Replacements in a nanobody designed against eukaryotic translation initiation factor 6

The target was eukaryotic translation initiation factor 6 from Bilateria.

Target sequence: MALRCQFESCNDIGVFTKLTNAYCLVGIGATANFYSLIEAELAEVIPVIHCTIGGLRIVGRCTVGNRHGLLVPESTTDLELQHIRNSLPDSVDIRRVDERLSALGNVIAVNDHVALVHAEISQATEKALVEVLKVEVFRMSLGQHALIGSTTDP

Starting nanobody, numbered sequentially along the chain: QVQLVESGGGLVQAGGSLRLSCAVSGRTSLVFGSGWFRQAPGKEREFVATIRYSDGRTLYADSVKGRFTISRDTAKNMVFLQMNSLKIEDTALYYCAVVLRLTAKLPTSESEYDYWGQGTQVTVSS

Here is the predicted structure of the unmutated complex.
């Protein structure tokens, strides 16, 4: 069950989090109450990782991942990656992906088995999804891309 | 999307030294680490050394530990293998390879490496 929170005056908590069956990324700069709530629900189950992606706090929009891996944009710094790597379970691999179409979370929805993707994502991004997230990939028409932007619960 | 070109191989006397170079080009921002492998005639390709870019950690095969040093020049996208105290058993075709994944353990299996060079021959004579 996903934790539902309100992040101060923002109603889009999923943009600041990436929840998977093996880890949860949380953008730095949320209130102490927000972090305590997530920690209380998740800390004994999966690691909760406080980070940025390319200096941005919108980690849920910037990334796509599942229990097998985490795809991050090319702009993710080595310092950010070292922190995330040190905090992730050993079973989770990380890969940088350069997807020019949009932020990864806007164009890819994924769970531990399948990915639904915008029809125009690059072949390199599709290969990364298969190889790192170990999913079967289904390309969708432009009329369906709004569904792709949703965070998928395990 | 990543190309690798090895150089610096050749003929060298036992006990001598040689420095291999690997020029990495293309989408180098996607690379998390580099490794060296070698293949002697009639044998499987074996791990030699690896370096992880994010923290500079290295790992060496036991047969080369203390004699070989892997390093890189970030500005030039170059990876090096300094080979000292060379033995006849070091005779092999040496391959440079790169990984596009950041794994928890340093990668020592050839199946973990995504792009490979063509290899450069090292021959150690008595």
């Amino acid at each position: 069950m996903a934790l539902r929170c309100q992040f101060e005056s923002c109603n889009d908590i999923g943009v600041f989090t990436k929840l998977t069956n093996a880890y949860c990324l949380v953008g730095i700069g949320a209130t102490a109450n927000f972090y305590s709530l997530i920690e209380a629900e998740l800390a004994e189950v999966i690691p909760v990782i406080h980070c940025t992606i390319g200096g941005l706090r919108i980690v849920g929009r910037c990334t796509v991942g599942n229990r097998h891996g985490l795809l991050v944009p090319e702009s993710t710094t080595d310092l950010e990656l070292q922190h995330i790597r040190n905090s992730l379970p050993d079973s989770v691999d990380i890969r940088r992906v350069d997807e020019r179409l949009s932020a990864l979370g806007n164009v890819i929805a994924v769970n531990d088995h399948v990915a639904l993707v915008h029809a125009e994502i690059s072949q390199a991004t599709e290969k990364a999804l298969v190889e790192v997230l170990k999913v079967e990939v289904f390309r969708m028409s432009l009329g369906q891309h709004a569904l792709i932007g949703s965070t998928t619960d395990p | 999307q990543v190309q690798l070109v090895e150089s610096g191989g050749g003929l060298v006397q036992a006990g001598g030294s040689l420095r291999l170079s690997c020029a990495v080009s293309g989408r180098t921002s996607l690379v998390f680490g580099s490794g060296w492998f070698r293949q002697a005639p009639g044998k499987e390709r074996e791990f030699v050394a690896t370096i992880r870019y994010s923290d500079g950690r290295t790992l060496y095969a036991d047969s080369v530990k203390g004699r070989f040093t892997i390093s890189r020049d970030t500005a030039k996208n170059m990876v090096f293998l300094q080979m000292n105290s060379l033995k006849i058993e070091d005779t092999a075709l040496y391959y440079c390879a790169v990984v596009l994944r950041l794994t928890a353990k340093l990668p020592t299996s050839e199946s973990e490496y995504d792009y490979w060079g063509q290899g450069t021959q090292v021959t150690v004579s008595s």

All structures and effects on binding described here were computed, not measured.

The first mutant carried A104G in CDR3, where alanine had packed against target D90. With A104G in place, predicted binding fell relative to the baseline, meaning the best design so far and initially the starting nanobody. No reliable pose emerged. Glycine may have cost a small packing surface and loosened the loop.

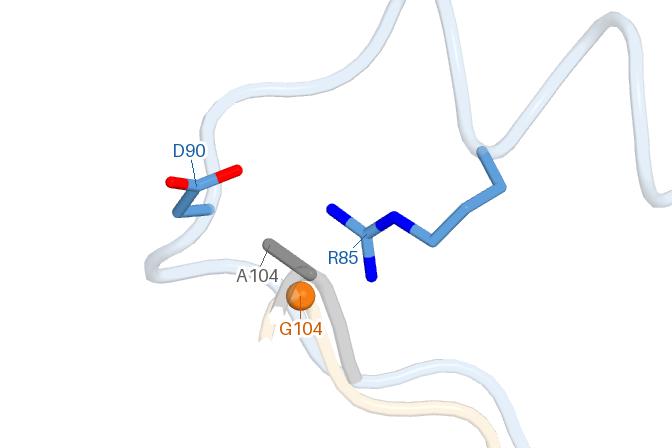
A104G near target R85 and D90, with the old side chain in gray, the new residue in orange and target residues in blue. The close-ups each come from a single predicted structure, whose polar contacts are dashed; some don't hold up in repeat predictions, and the text doesn't count them.

In F32E/A104G, the same replacement was joined by one in CDR1, where F32 had lain against target L81, R95 and R96. The target was predicted to find this mutant a much looser partner, and its placement was uncertain. The decline exceeded that of A104G alone, so losing the aromatic packing apparently added to the damage in this background.

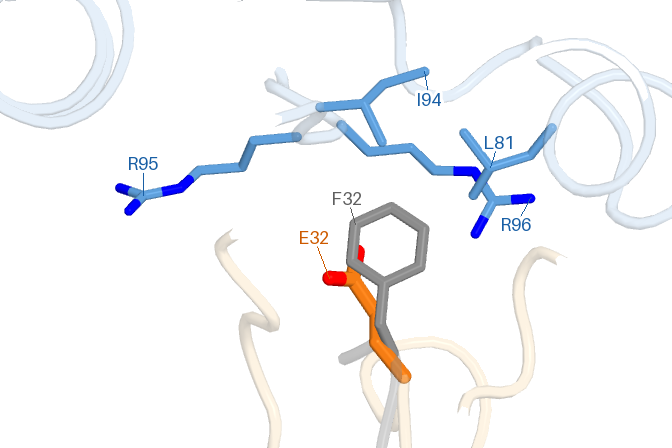
F32E beside target L81, I94, R95 and R96.

L100E/D114N altered CDR3, where L100 had packed on target R95 and D114 had sat near the like-charged target E131. If tested, this mutant was expected to come out far behind the baseline. It had no dependable pose. Both replacements looked electrostatically reasonable, so lost leucine packing may have mattered more, although their effects were not separated.

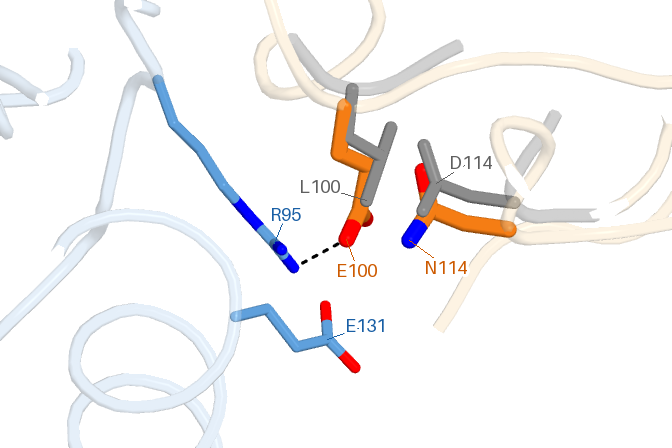
L100E/D114N with target R95 and E131.

S54K/A104Y replaced a CDR2 serine that had grazed target D78 and Q82, together with the alanine beside target D90. Our calculations indicated that the pair strongly disfavored complex formation. The binder could not be placed reliably, and either larger side chain might have crowded the interface.

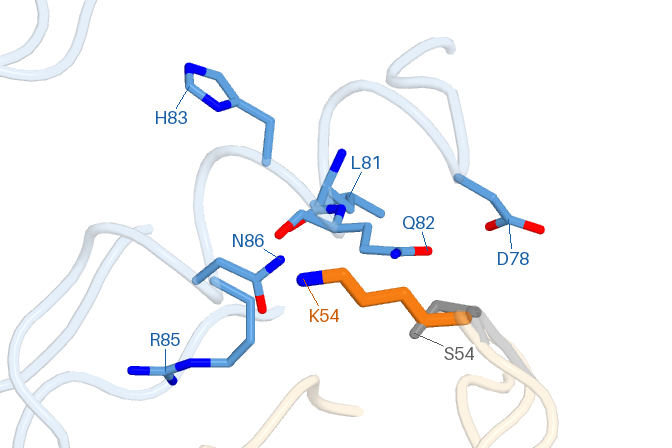
S54K laid onto the baseline pose, near target D78, Q82 and R85.

L102F changed a CDR3 leucine that had packed against target L81, R85 and I94, while its backbone hydrogen-bonded to R85 and to the backbone of I94. Versus the baseline, this mutant was predicted to be the weaker binder. Its pose was unresolved. The rigid ring probably fitted poorly where leucine had nestled between the target's helix and strand.

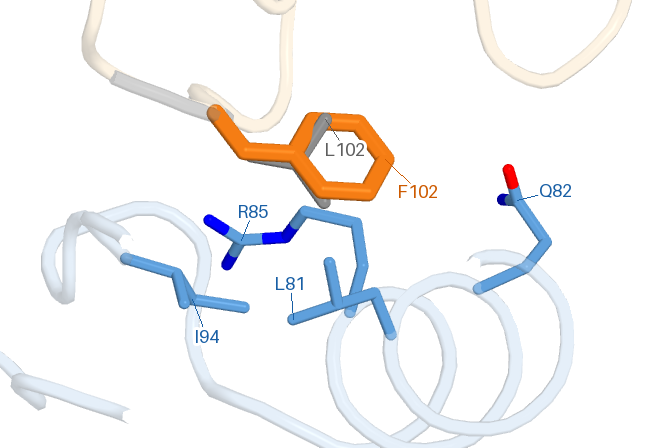
L102F among target L81, Q82, R85 and I94.

S29T/L102I changed that leucine along with S29 of CDR1, which had packed on and hydrogen-bonded to target E74 and made a backbone hydrogen bond to target R96. With these replacements, affinity was expected to decrease sharply. No trustworthy complex was obtained. Both introduced branching next to the backbone, which could have disturbed its hydrogen bonds at either site.

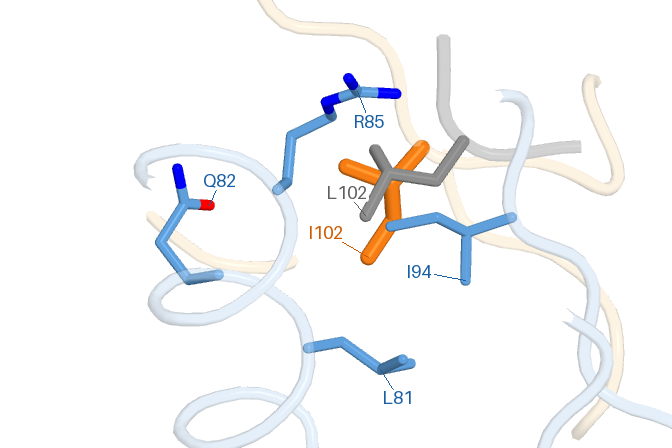
L102I, from S29T/L102I, with target L81, R85 and I94.

L102I/A104R altered the CDR3 residues that had rested on target L81, R85 and I94 and on target D90, respectively. With both in place, modelled binding fell. Arginine could in principle have paired with D90, but the pose was too uncertain to show this or to apportion the loss.

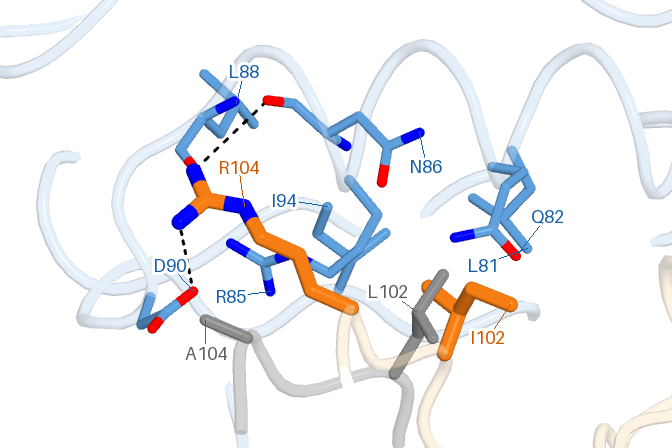
L102I/A104R near target L81, R85, D90 and I94.

A104Q put a longer, polar side chain where alanine had met target D90. The target was predicted to find it a looser partner, and no firm pose was found. Since glycine had also fared worse, the position seemed to suit a small side chain, though not the absence of one.

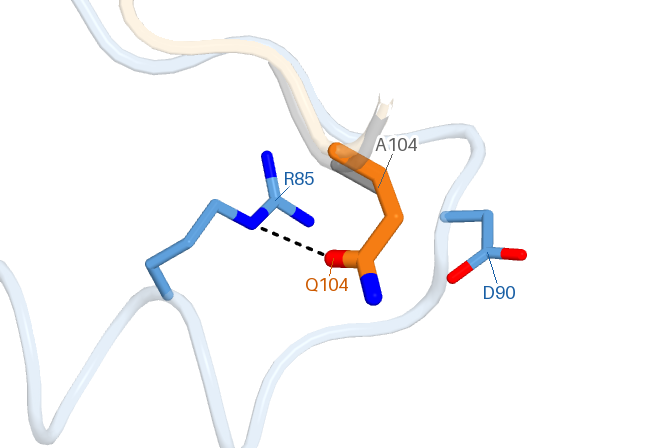
A104Q beside target R85 and D90.

L102I was next made alone, at the leucine contacting target L81, R85 and I94. It was expected to finish far behind the baseline and lacked a credible pose. Isoleucine matches leucine in size and hydrophobicity, so shape was the likely cause. This replacement could have sufficed to explain the S29T/L102I result, but why L102I/A104R had suffered less remained unclear.

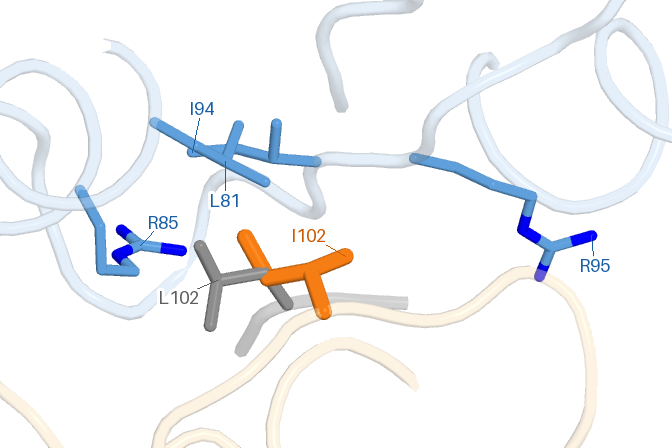
L102I with target L81, R85, I94 and R95.

L102I/T103K also replaced the neighboring threonine, which had only brushed target R85 and D93. Our calculations indicated that the combination strongly disfavored complex formation, again without a settled pose. Lysine offered no evident rescue, and its own effect could not be distinguished from that of L102I.

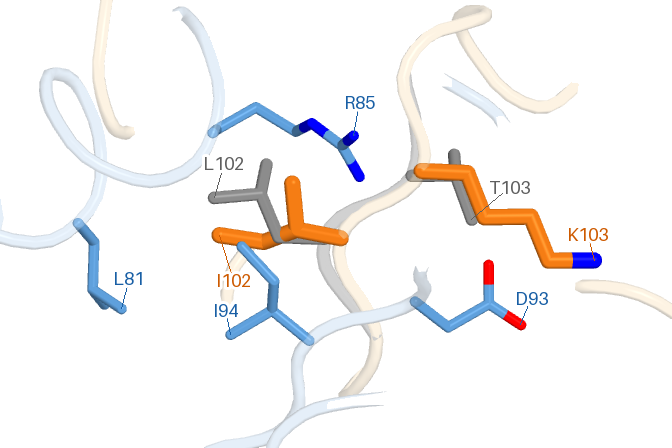
L102I/T103K near target L81, R85, D93 and I94.

R27Y replaced the CDR1 arginine that had formed salt bridges with target E74 and D98 and packed on the latter. Against the baseline, this mutant was predicted to be much the weaker binder. It could not be positioned with confidence. A neutral tyrosine presumably left these acidic loop residues without their charged partner.

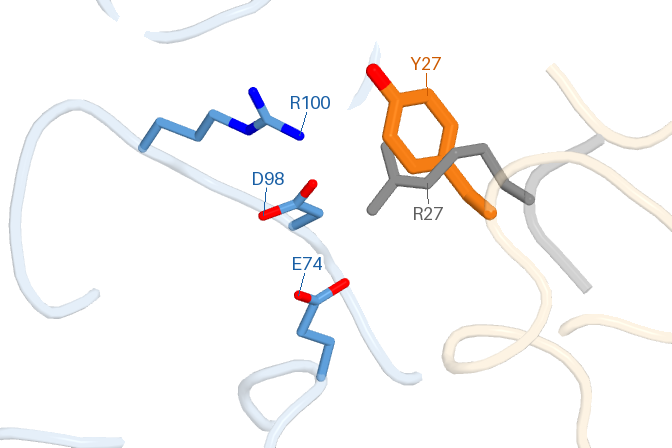
R27Y with target E74, D98 and R100.

T103E introduced an acid at the CDR3 position lightly touching target R85 and D93. In this case, affinity was expected to decrease steeply. No dependable pose was available, but repulsion from D93 or the extra length might have outweighed any attraction to R85.

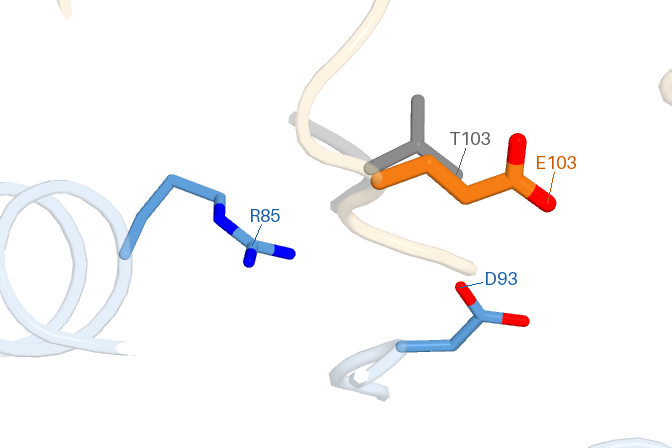
T103E beside target R85 and D93.

F32E/T103S changed the phenylalanine lying on target L81, R95 and R96 and the threonine skirting target R85 and D93. With both in place, predicted binding rose greatly, and this mutant became the baseline. E32 formed a salt bridge with target R96, S103 hydrogen-bonded to target D93, and binder R101 gained a hydrogen bond to the backbone of target E131. The smaller serine may have let CDR3 settle more closely. F32E had fared badly alongside A104G, which hinted that T103S mattered, but neither replacement was examined alone.

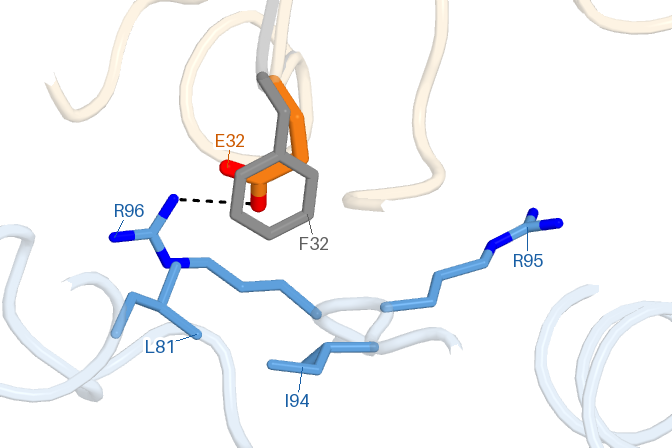
F32E, from F32E/T103S, with target L81, R95 and R96.

L30G/L100D removed the CDR1 leucine packed on target E74 and R96 and the CDR3 leucine packed on target R95. The target was predicted to find this mutant a looser partner than the new baseline. D100 gained a salt bridge and a backbone hydrogen bond to R95, but G30 scarcely reached the target. Binder R27 lost its salt bridge and packing with target D98, though it also moved away from the like-charged target R100, and binder R101 came close to target R95. The new ion pair apparently did not repay the lost packing and altered charge contacts.

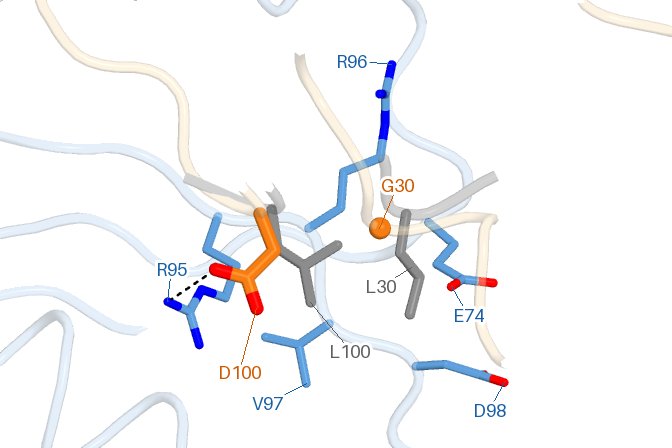
L30G/L100D with target E74, R95, R96 and D98.

S29Y/R101A replaced the serine hydrogen-bonded to target E74 and the CDR3 arginine that had formed a salt bridge with target D93 and bonded to the E131 backbone, albeit near the like-charged target K134. If tested, it was expected to trail the baseline by a wide margin. Its pose was unreliable. Either the bulk of tyrosine or the loss of arginine's polar contacts could have been responsible.

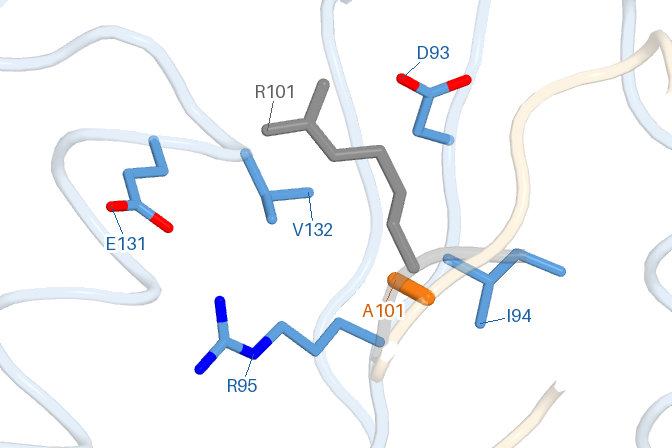
R101A laid onto the baseline pose, near target D93, R95 and E131.

L100W/R101K altered adjacent CDR3 residues that had engaged target R95 and target D93 and E131, respectively. Our calculations indicated that the pair strongly disfavored complex formation, and no convincing pose resulted. Lysine kept the charge but may have lacked arginine's reach and hydrogen-bonding geometry, while tryptophan may have been too large.

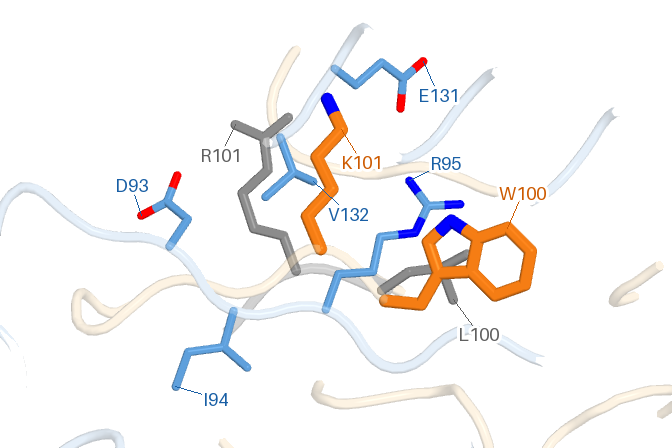
L100W/R101K laid onto the baseline pose, near target D93, R95 and E131.

D55S/A104D changed a CDR2 aspartate in marginal contact with target Q82 and the alanine against target D90. Versus the baseline, the mutant was predicted to bind far more weakly. Its placement was doubtful. Setting an acid beside D90 was a plausible cause, although a contribution from D55S could not be excluded.

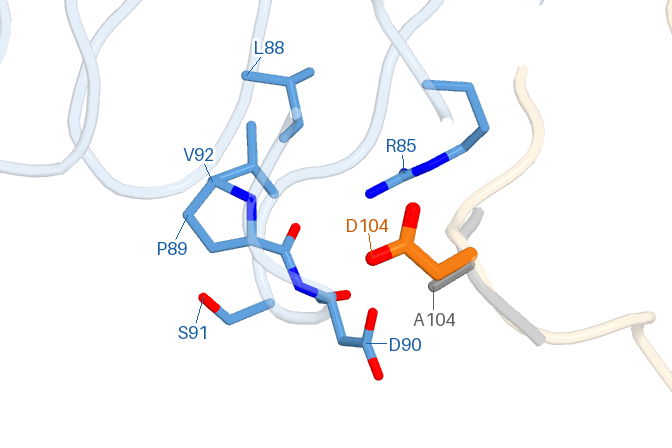
A104D laid onto the baseline pose, near target R85 and D90.

E32M replaced the CDR1 glutamate that had formed a salt bridge with target R96. With this replacement, affinity was expected to increase, and the mutant became the baseline. M32 packed against target L81, R95 and R96, and binder S29 recovered its backbone hydrogen bond to R96. A flexible nonpolar chain lying along the leucine and the arginine stems was probably worth more than the ion pair.

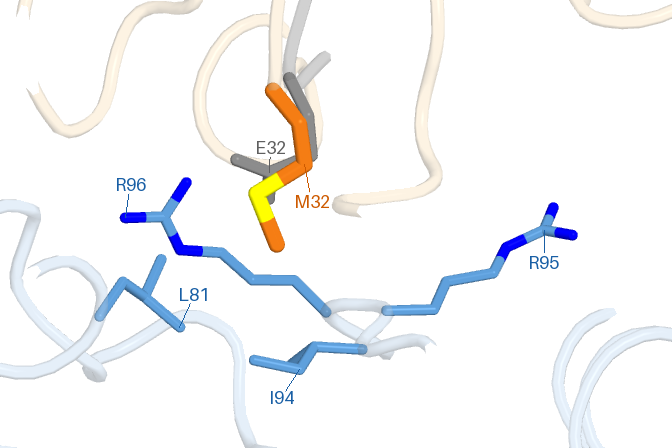
E32M with target L81, I94, R95 and R96.

The best design overall carried F32M/T103S relative to the starting nanobody. It was predicted to bind far better than the start, with a confidently modelled interface.

Final nanobody: QVQLVESGGGLVQAGGSLRLSCAVSGRTSLVMGSGWFRQAPGKEREFVATIRYSDGRTLYADSVKGRFTISRDTAKNMVFLQMNSLKIEDTALYYCAVVLRLSAKLPTSESEYDYWGQGTQVTVSS

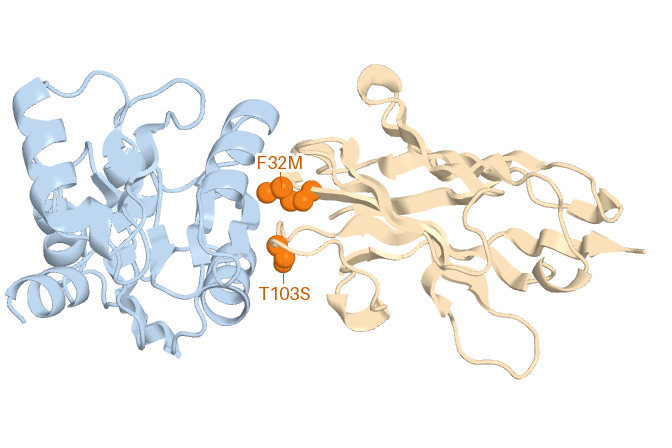
The final complex, with the target in pale blue, the binder in pale orange and the side chains differing from the start as orange spheres.

Taken together, the predictions favored a binder that gripped the target's D93 to V97 strand and the neighboring helix with CDR1 and CDR3. In CDR1, they favored arginine at 27 for target E74 and D98, and methionine over glutamate at 32 for packing on target L81, R95 and R96. In CDR3, they favored leucine at 102 against target L81, R85 and I94, a small hydroxyl side chain at 103 for target D93, and alanine at 104 beside target D90. Binder S29, L30, L100 and R101 also seemed worth keeping, the leucines for packing and the others for polar contacts, although they were changed only in pairs. The predictions argued against removing the charge at 27, placing isoleucine or phenylalanine at 102, bringing acids next to target D90 or D93, and either enlarging or removing the side chain at 104.